Editing a minibinder against a heptose phosphate adenylyltransferase

The binder covers a small surface of helix and glycine-containing loops on its target, D-glycero-beta-D-manno-heptose 1-phosphate adenylyltransferase from Saprospiraceae. All structures and binding effects described here come from computation, not experiment.

Target sequence: MNPFFQKITKKVQDWSKAAKTVQKWQNNGLEVVFTNGCFDLVHFGHLAYLTEAAAQGQKLVLGLNSDASVARLKGAHRPIKDQKNRSYLLASLEMVDLVVLFEEDTPLELIQTIQPDVLVKGGDWSIEEIVGSALVLAKGGSVKSLTFVDGYSTTNLEQKIKKGGSLTNRVELKP

Starting binder, 72 residues: SKKQEEEDAKLIAKKKKAFLELLKNNPDLSEQKLIVKIFLEMEKEGLTGKRGRELLARLYPIMQRLKKKFKQ

The two are predicted to dock like this:
């Protein structure tokens, strides 16, 4: 049995198991960070973002939109990679400790289940606009918006691959 | 302390009233936006740290119930 694959598959959990894993971490004094997204074609910008999100605590839980959720949000031609592919790829990342799929249009119900200590969203969001902010704040947690410089969007990558050009590696990270 | 709880009860009542005014004046705003506006107001007033977090925790279910009743 491949020990690397076992480590990866153990990070992909359903809601019930994920809640137990998070509570075990929190009972051991570890701060748990939650972020969410589609993460269709993972690129350096996603890695930079997830690294910064993970730095906000000691364990990072990634809420991942299901294929159906992505299609409702981005159109029927998305996602390019199905949820099994996306979840296992993300679970292989060093800074990701748990990957949990959700079917809803927003991660609100998943956040209610996970009960994270730190809620992180990428972009210039006001705290009141971040889904789950009231819940996390009411539980004594914190909510953070991380500035993210995107030179590596899925669309940009697709265009560069079609042209045969090289990908830029510049990323501006803000805490 | 007994004095601290009396002050906290007055703060809860004040914020409950403020939330009701927000509901009346902002019928289309989401529950989350309305609740976070109160939480941000409390932070500006210095209701932070352990005491602040405990007050937020007490207010949250109250404001959820008020929003639910107001929409019905």
């Amino acid at each position: 049995m491949n020990p690397f694959f076992q480590k990866i598959t153990k990070k992909v959990q359903d809601w019930s198991k994920a809640a137990k894993t998070v509570q075990k971490w929190q009972n051991n004094g570890l701060e748990v960070v939650f972020t969410n997204g589609c993460f269709d074609l993972v690129h350096f910008g996603h890695l930079a973002y997830l690294t910064e999100a993970a730095a906000q605590g000691q364990k990072l839980v990634l809420g991942l939109n299901s294929d159906a959720s992505v299609a409702r949000l981005k159109g029927a031609h998305r996602p390019i990679k199905d949820q099994k592919n996306r979840s296992y790829l993300l679970a292989s990342l060093e800074m990701v400790d748990l990957v949990v799929l959700f079917e809803e249009d927003t991660p609100l119900e998943l956040i209610q289940t996970i009960q994270p200590d730190v809620l992180v969203k990428g972009g210039d969001w006001s705290i009141e606009e971040i889904v789950g902010s009231a819940l996390v704040l009411a539980k004594g947690g914190s909510v953070k918006s991380l500035t993210f410089v995107d030179g590596y969007s899925t669309t940009n990558l697709e265009q560069k691959i079609k042209k045969g050009g090289s990908l830029t590696n510049r990323v501006e990270l803000k805490p | 302390s007994k004095k601290q709880e009396e002050e906290d009860a007055k703060l809860i009542a004040k914020k409950k009233k403020a939330f009701l005014e927000l509901l009346k004046n902002n019928p289309d705003l989401s529950e989350q936006k309305l609740i976070v506006k109160i939480f941000l107001e409390m932070e500006k007033e210095g209701l932070t740290g352990k005491r602040g977090r405990e007050l937020l925790a007490r207010l949250y279910p109250i404001m959820q119930r008020l929003k639910k009743k107001f929409k019905q």

The covered surface includes target residues I127 and E128 in one helix, a loop from I130 to G132, a helical stretch from S133 to A138, and a loop with G140 and G141. The binder faces it with its second helix (Q32, K33, I35, V36, F39) and its third (R53, Y60). Each step is compared with the current lead, the best design up to that point.

Step 1. Binder Q32 hydrogen-bonds to the target backbone at E128, I130, G132 and S133, and also to the S133 side chain. What consequence does Q32R have for predicted binding?

Result: Predicted binding becomes weaker, and the edit is dropped. The model cannot place the variant reliably. Arginine is longer and its side chain only donates hydrogen bonds, so it probably cannot replace an amide that both donates and accepts.

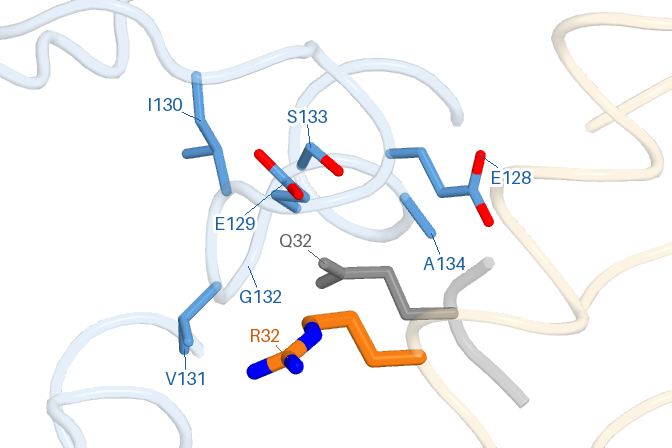
Q32R beside target residues E128 to A134, with the old side chain gray, the new one orange and the target's residues blue. Only one of the repeated predictions is pictured each time, with dashes for its possible hydrogen bonds; the text goes by what most predictions agree on, which may be fewer bonds.

Step 2. On the binder's third helix, R53 rests against target G140 and A57 grazes target A138. Is the variant with R53Q and A57S expected to keep, gain or lose binding?

Result: It is likely to keep about the same binding, and the current lead stays. Q53 still meets G140 and adds a hydrogen bond to the A138 backbone, while S57 remains marginal. Binder Q32 loses its bond to the S133 side chain, so gain and loss may cancel.

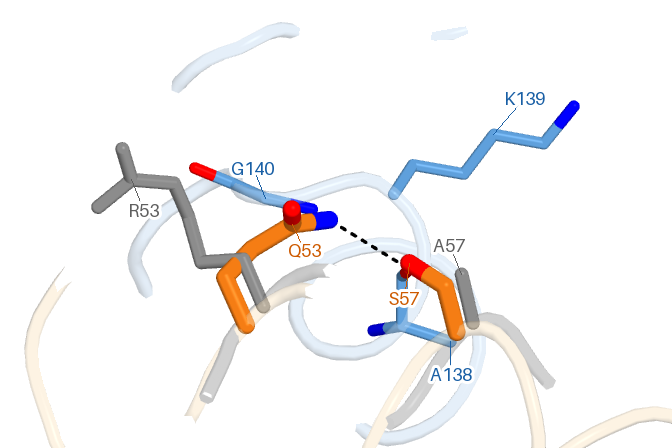
R53Q and A57S with target residues A138, K139 and G140.

Step 3. Binder K67, late in the third helix, has no lasting contact with the target. A colleague thinks the K67Y variant binds more poorly than the current lead. Does the prediction agree?

Result: No, it is predicted to bind more strongly, and K67Y is carried forward. Y67 makes no lasting contact either, so the contacts do not explain the gain.

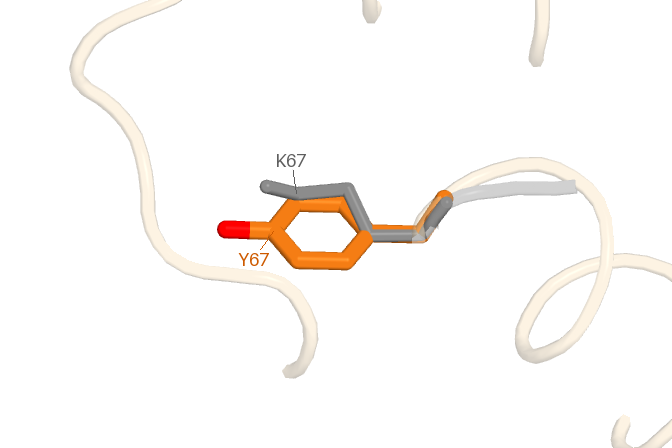
K67Y, with no target residue close enough to be drawn.

Step 4. Binder L56, on the third helix, only brushes target L137 and A138. Does L56W strengthen predicted binding?

Result: No, predicted binding gets much weaker, and the current lead stays. No dependable arrangement of the complex emerges. The large indole ring may be hard to accommodate with the rest of the interface as it stands.

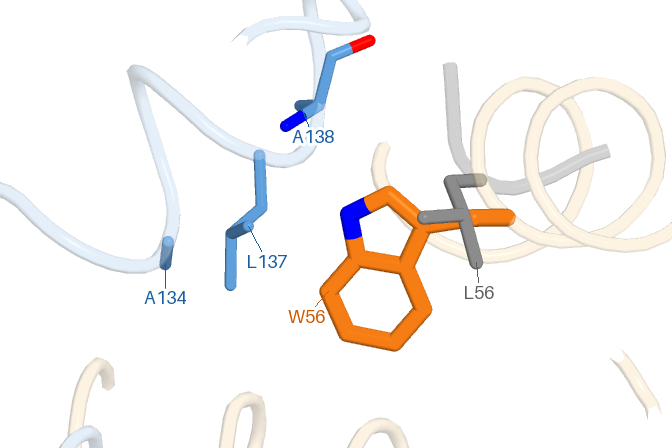
L56W with target residues A134, L137 and A138.

Step 5. Binder L40, on the second helix, lies just within reach of target E128. What is the expected binding outcome of L40F?

Result: Probably greatly diminished binding, so L40 stays. The variant's position on the target is uncertain. A rigid aromatic ring offers little to a glutamate and may disturb the binder's own packing.

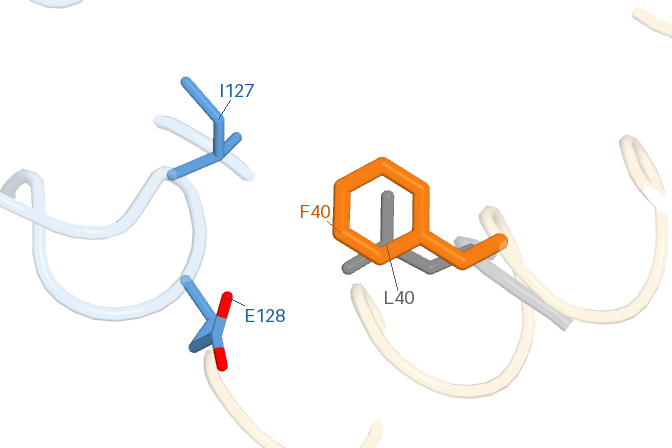
L40F with target residues I127 and E128.

Step 6. Binder Q32 still bonds to the target backbone between E128 and S133. What consequence does Q32K have for predicted binding?

Result: Predicted binding becomes far weaker, with no trustworthy placement, and the edit is dropped. Like arginine, lysine is long, charged and unable to accept a hydrogen bond with its side chain. The nearby acidic E128 apparently does not compensate.

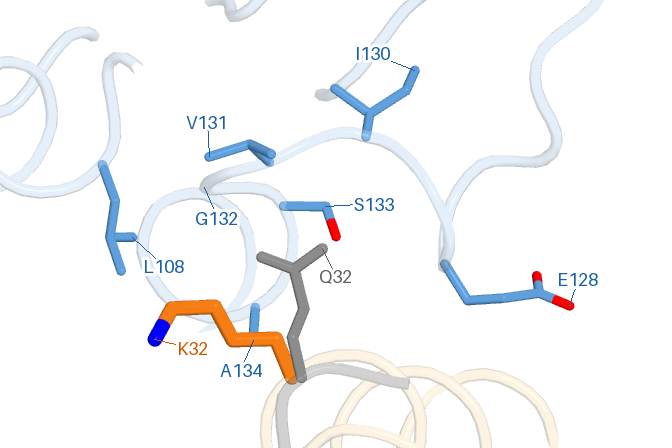
Q32K, laid onto the earlier design's pose, with target residues including E128 and I130 to A134.

Step 7. Binder L40 lightly touches target E128, and L56 lightly touches target L137 and A138. Is the variant combining L40F and L56W expected to keep, gain or lose binding?

Result: It is likely to lose a great deal of binding, and the current lead stays. The complex is again poorly defined. Each edit was unfavorable alone, and neither rescues the other.

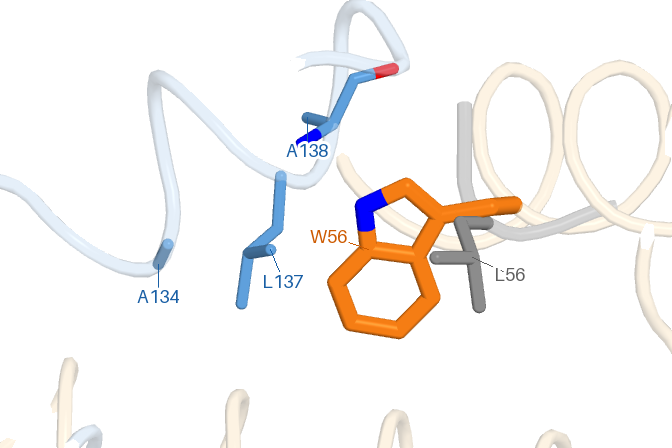
L56W, from the variant that also carries L40F, with target residues A134, L137 and A138.

Step 8. Binder V36 nestles among target I127, E128, S133, A134 and L137, while A57 skims target A138. Is a colleague right that V36T with A57Y gives poorer predicted binding than the current lead?

Result: Yes, much poorer in the prediction, and both edits are dropped. The model finds no convincing fit. Threonine puts a hydroxyl into a largely nonpolar contact, and tyrosine may crowd A138, but either edit could be responsible.

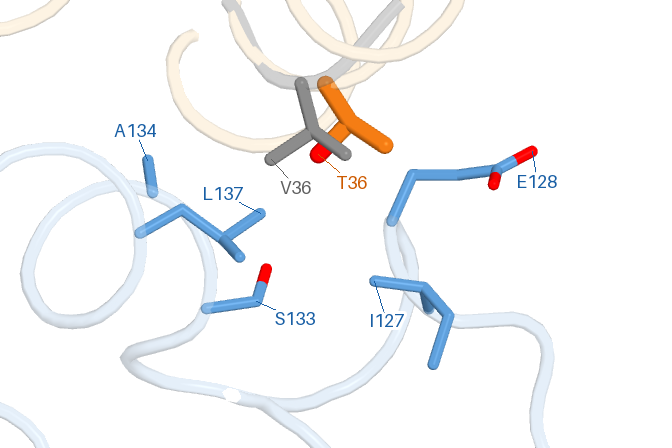
V36T, from the variant with A57Y laid onto the earlier design's pose, with target residues I127, E128, S133, A134 and L137.

Step 9. Binder K33 lies against target E128 and E129, and binder Y60 covers target A134 and A138. Do K33Q and Y60E together strengthen predicted binding?

Result: No, predicted binding gets far weaker, and the current lead stays. The binder has no reliable placement. The pair removes a positive charge beside acidic residues and swaps a ring for a negative charge over alanines. Both changes are plausible causes.

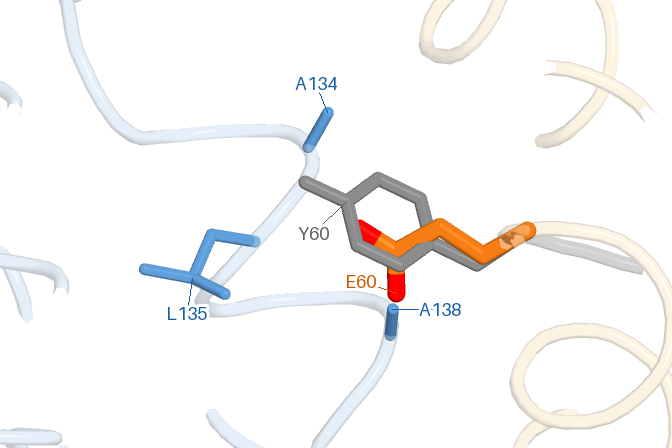
Y60E, from the variant with K33Q laid onto the earlier design's pose, with target residues A134, L135 and A138.

Step 10. Binder Q32 bonds to the target loop, and F39 on the same helix leans on target L137 and A138. What is the expected binding outcome of Q32L with F39Y?

Result: Probably greatly diminished binding, so neither edit is kept. The docking is uncertain. Leucine cannot make the amide's hydrogen bonds, and tyrosine brings a hydroxyl to a nonpolar surface, though their effects cannot be separated.

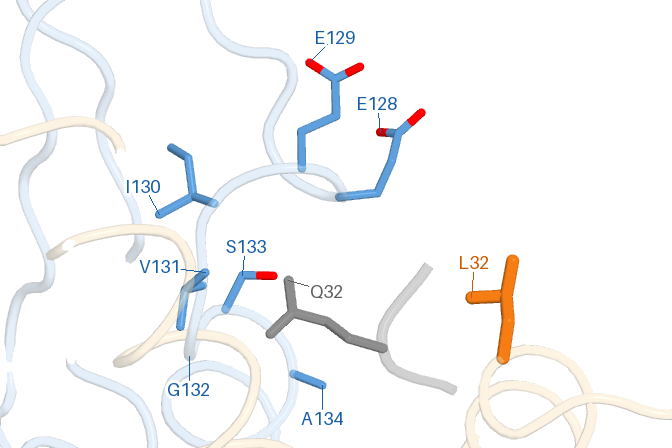
Q32L, from the variant with F39Y laid onto the earlier design's pose, with target residues E128 to A134.

Step 11. Binder Q32 reaches the target backbone at E128, I130, G132 and S133, while L56 makes glancing contact with target L137 and A138. What consequence does Q32N with L56W have for predicted binding?

Result: Predicted binding becomes stronger, and both edits enter the current lead. N32 keeps the bonds to E128, I130 and S133 and trades the G132 backbone for that of A134. W56 now sits against L137. Since L56W alone was strongly unfavorable, the shorter amide may shift the binder enough to admit the ring. Q32N is not tried alone, so the gain belongs to the pair.

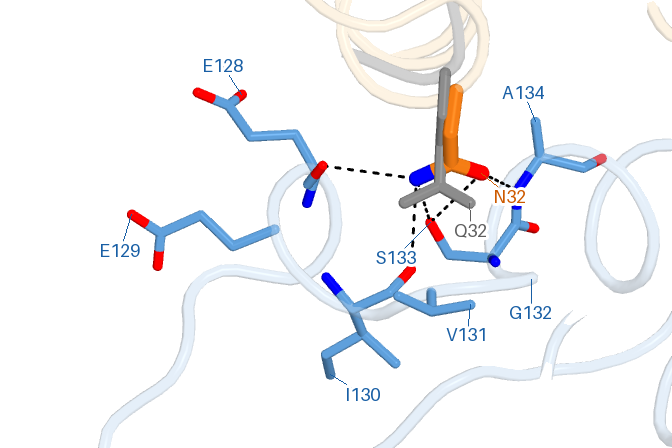
Q32N, from the variant that also carries L56W, with target residues E128 to A134.

Step 12. Binder L66, late in the third helix, makes no consistent contact with the target. Is the L66A variant expected to keep, gain or lose binding?

Result: It is likely to gain binding, and L66A is carried forward. A66 also stays clear of the target, but binder R53 gains a hydrogen bond to the target's L137 backbone. The smaller side chain may let the helix settle differently, an indirect effect at most.

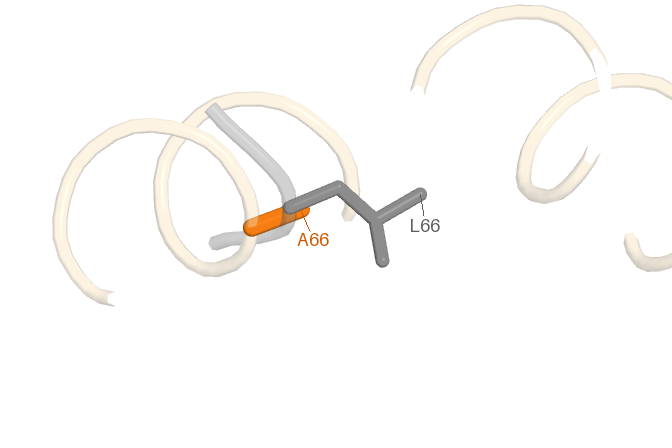
L66A, with no target residue close enough to be drawn.

Step 13. Binder F39 presses against target A134, L137 and A138. A colleague expects the F39W variant to bind more poorly than the current lead. Is that so?

Result: Yes, it is predicted to bind far more poorly, and F39 stays. No well-defined complex emerges. Tryptophan is still aromatic, so its greater size and different shape are the likely problem.

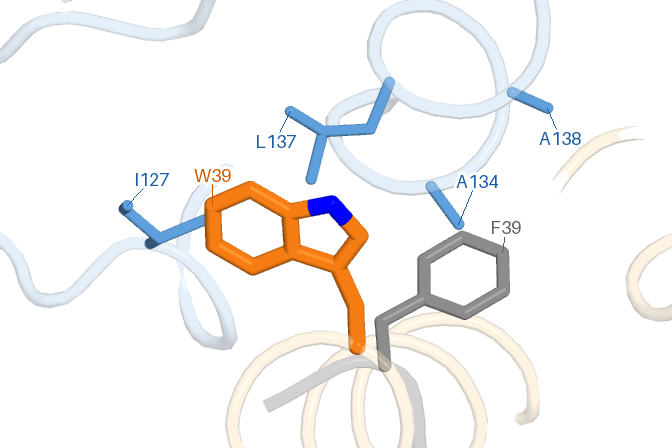
F39W with target residues I127, A134, L137 and A138.

Step 14. Binder F39 has those same contacts, and A57 sits at the fringe of target A138. Does F39W with A57L strengthen predicted binding?

Result: No, predicted binding gets much weaker, and both edits are dropped. The placement is again unreliable. F39W alone is enough for such a loss, so this says little about L57 except that it offers no rescue.

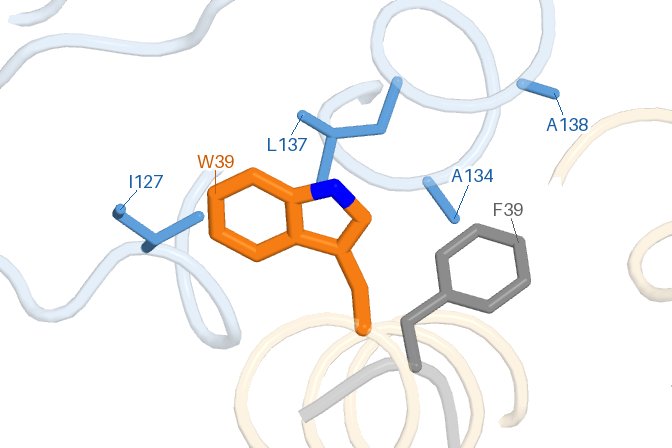
F39W, from the variant that also carries A57L, with target residues I127, A134, L137 and A138.

Step 15. Binder V36 contacts target I127, E128, S133, A134 and L137. Binder R53 lies against target G140 and hydrogen-bonds to the backbone of L137, G140 and G141. What is the expected binding outcome of V36I with R53K?

Result: Probably greatly diminished binding, and the current lead stays. I36 keeps E128, S133 and A134 but loses I127 and L137, while K53 holds no lasting contact. Isoleucine may fit less snugly, and lysine lacks arginine's broad hydrogen-bonding tip. Either change or both could explain the loss.

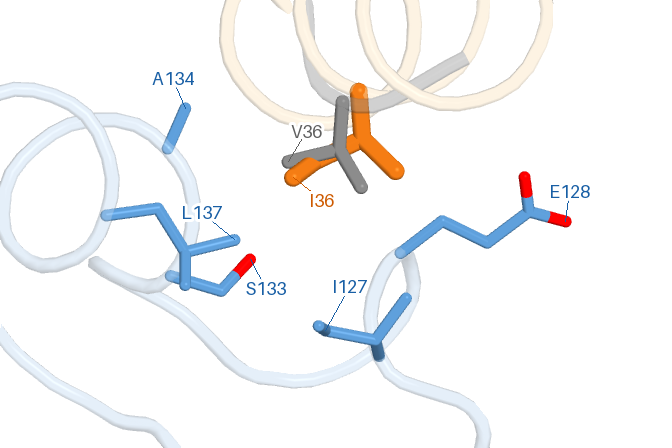
V36I, from the variant that also carries R53K, with target residues I127, E128, S133, A134 and L137.

Step 16. Binder Y60 lies across target A134, L135 and A138. What consequence does Y60Q have for predicted binding?

Result: Predicted binding becomes far weaker, and Y60 stays. The model cannot settle on a placement. A flexible polar side chain probably covers this nonpolar face less well than a flat ring, which also fits the loss with the variant containing Y60E.

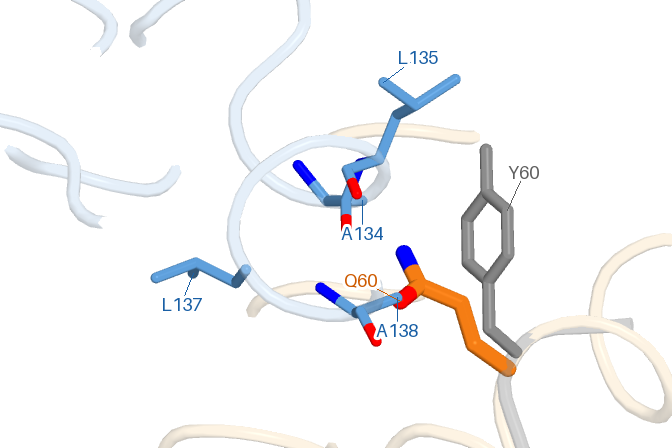
Y60Q, laid onto the earlier design's pose, with target residues A134, L135, L137 and A138.

Step 17. Binder N32 bonds to the target backbone at E128, I130, S133 and A134, and to the S133 side chain. Is the N32E variant expected to keep, gain or lose binding?

Result: It is likely to lose much of its binding, and N32 stays. The modelled complex is unreliable. A charged glutamate cannot donate hydrogen bonds to backbone carbonyls, and target E128 may repel it.

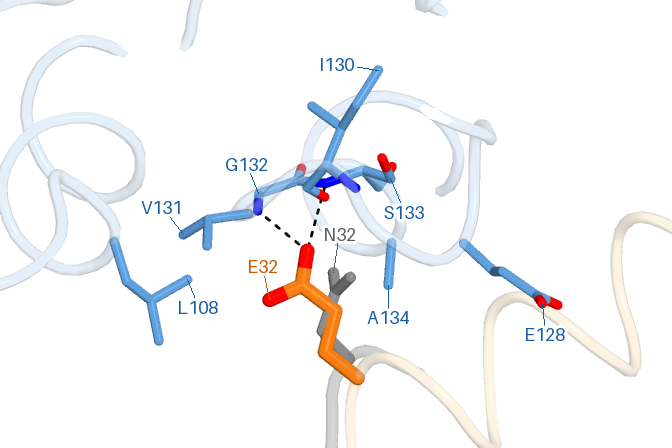
N32E with target residues including E128 and I130 to A134.

The best design overall is the one from step 12, carrying Q32N, L56W, L66A and K67Y. Its predicted binding is far better than the starting binder's, and its interface is modelled with confidence.

Final binder: SKKQEEEDAKLIAKKKKAFLELLKNNPDLSENKLIVKIFLEMEKEGLTGKRGRELWARLYPIMQRAYKKFKQ

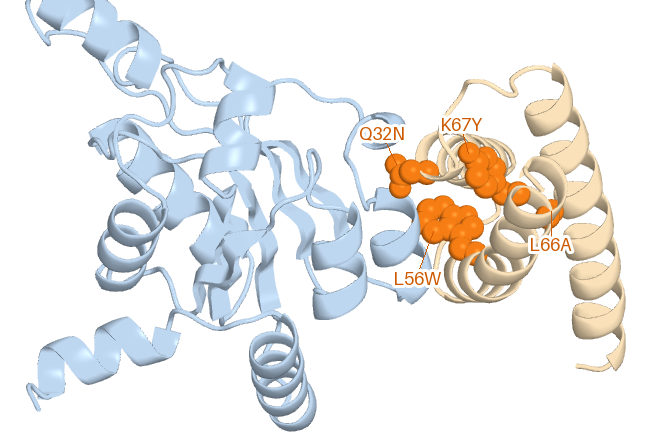
The final complex, with the target pale blue, the binder pale orange and the side chains that differ from the start as orange spheres.

The predictions favor a neutral amide at binder position 32, bonding to the target backbone in and around the I130 to G132 loop. Glutamine and asparagine both serve, while arginine, lysine and glutamate fare poorly, as does leucine in a paired edit.

Over the nonpolar face formed by target A134, L135, L137 and A138, they favor closely fitted side chains: V36, phenylalanine at 39 and tyrosine at 60, with I35 alongside. Tryptophan at 56 is favored only together with N32. At the edges, the best design keeps K33 beside target E128 and R53 against the backbone from L137 to G141, though neither is tested alone. Away from the interface, A66 and Y67 each improve predicted binding.

The changes to avoid, by these predictions, are charge at 32, extra bulk at 39 or 40, and loss of the ring at 60. Replacing V36 also calls for caution, although that evidence comes only from paired edits.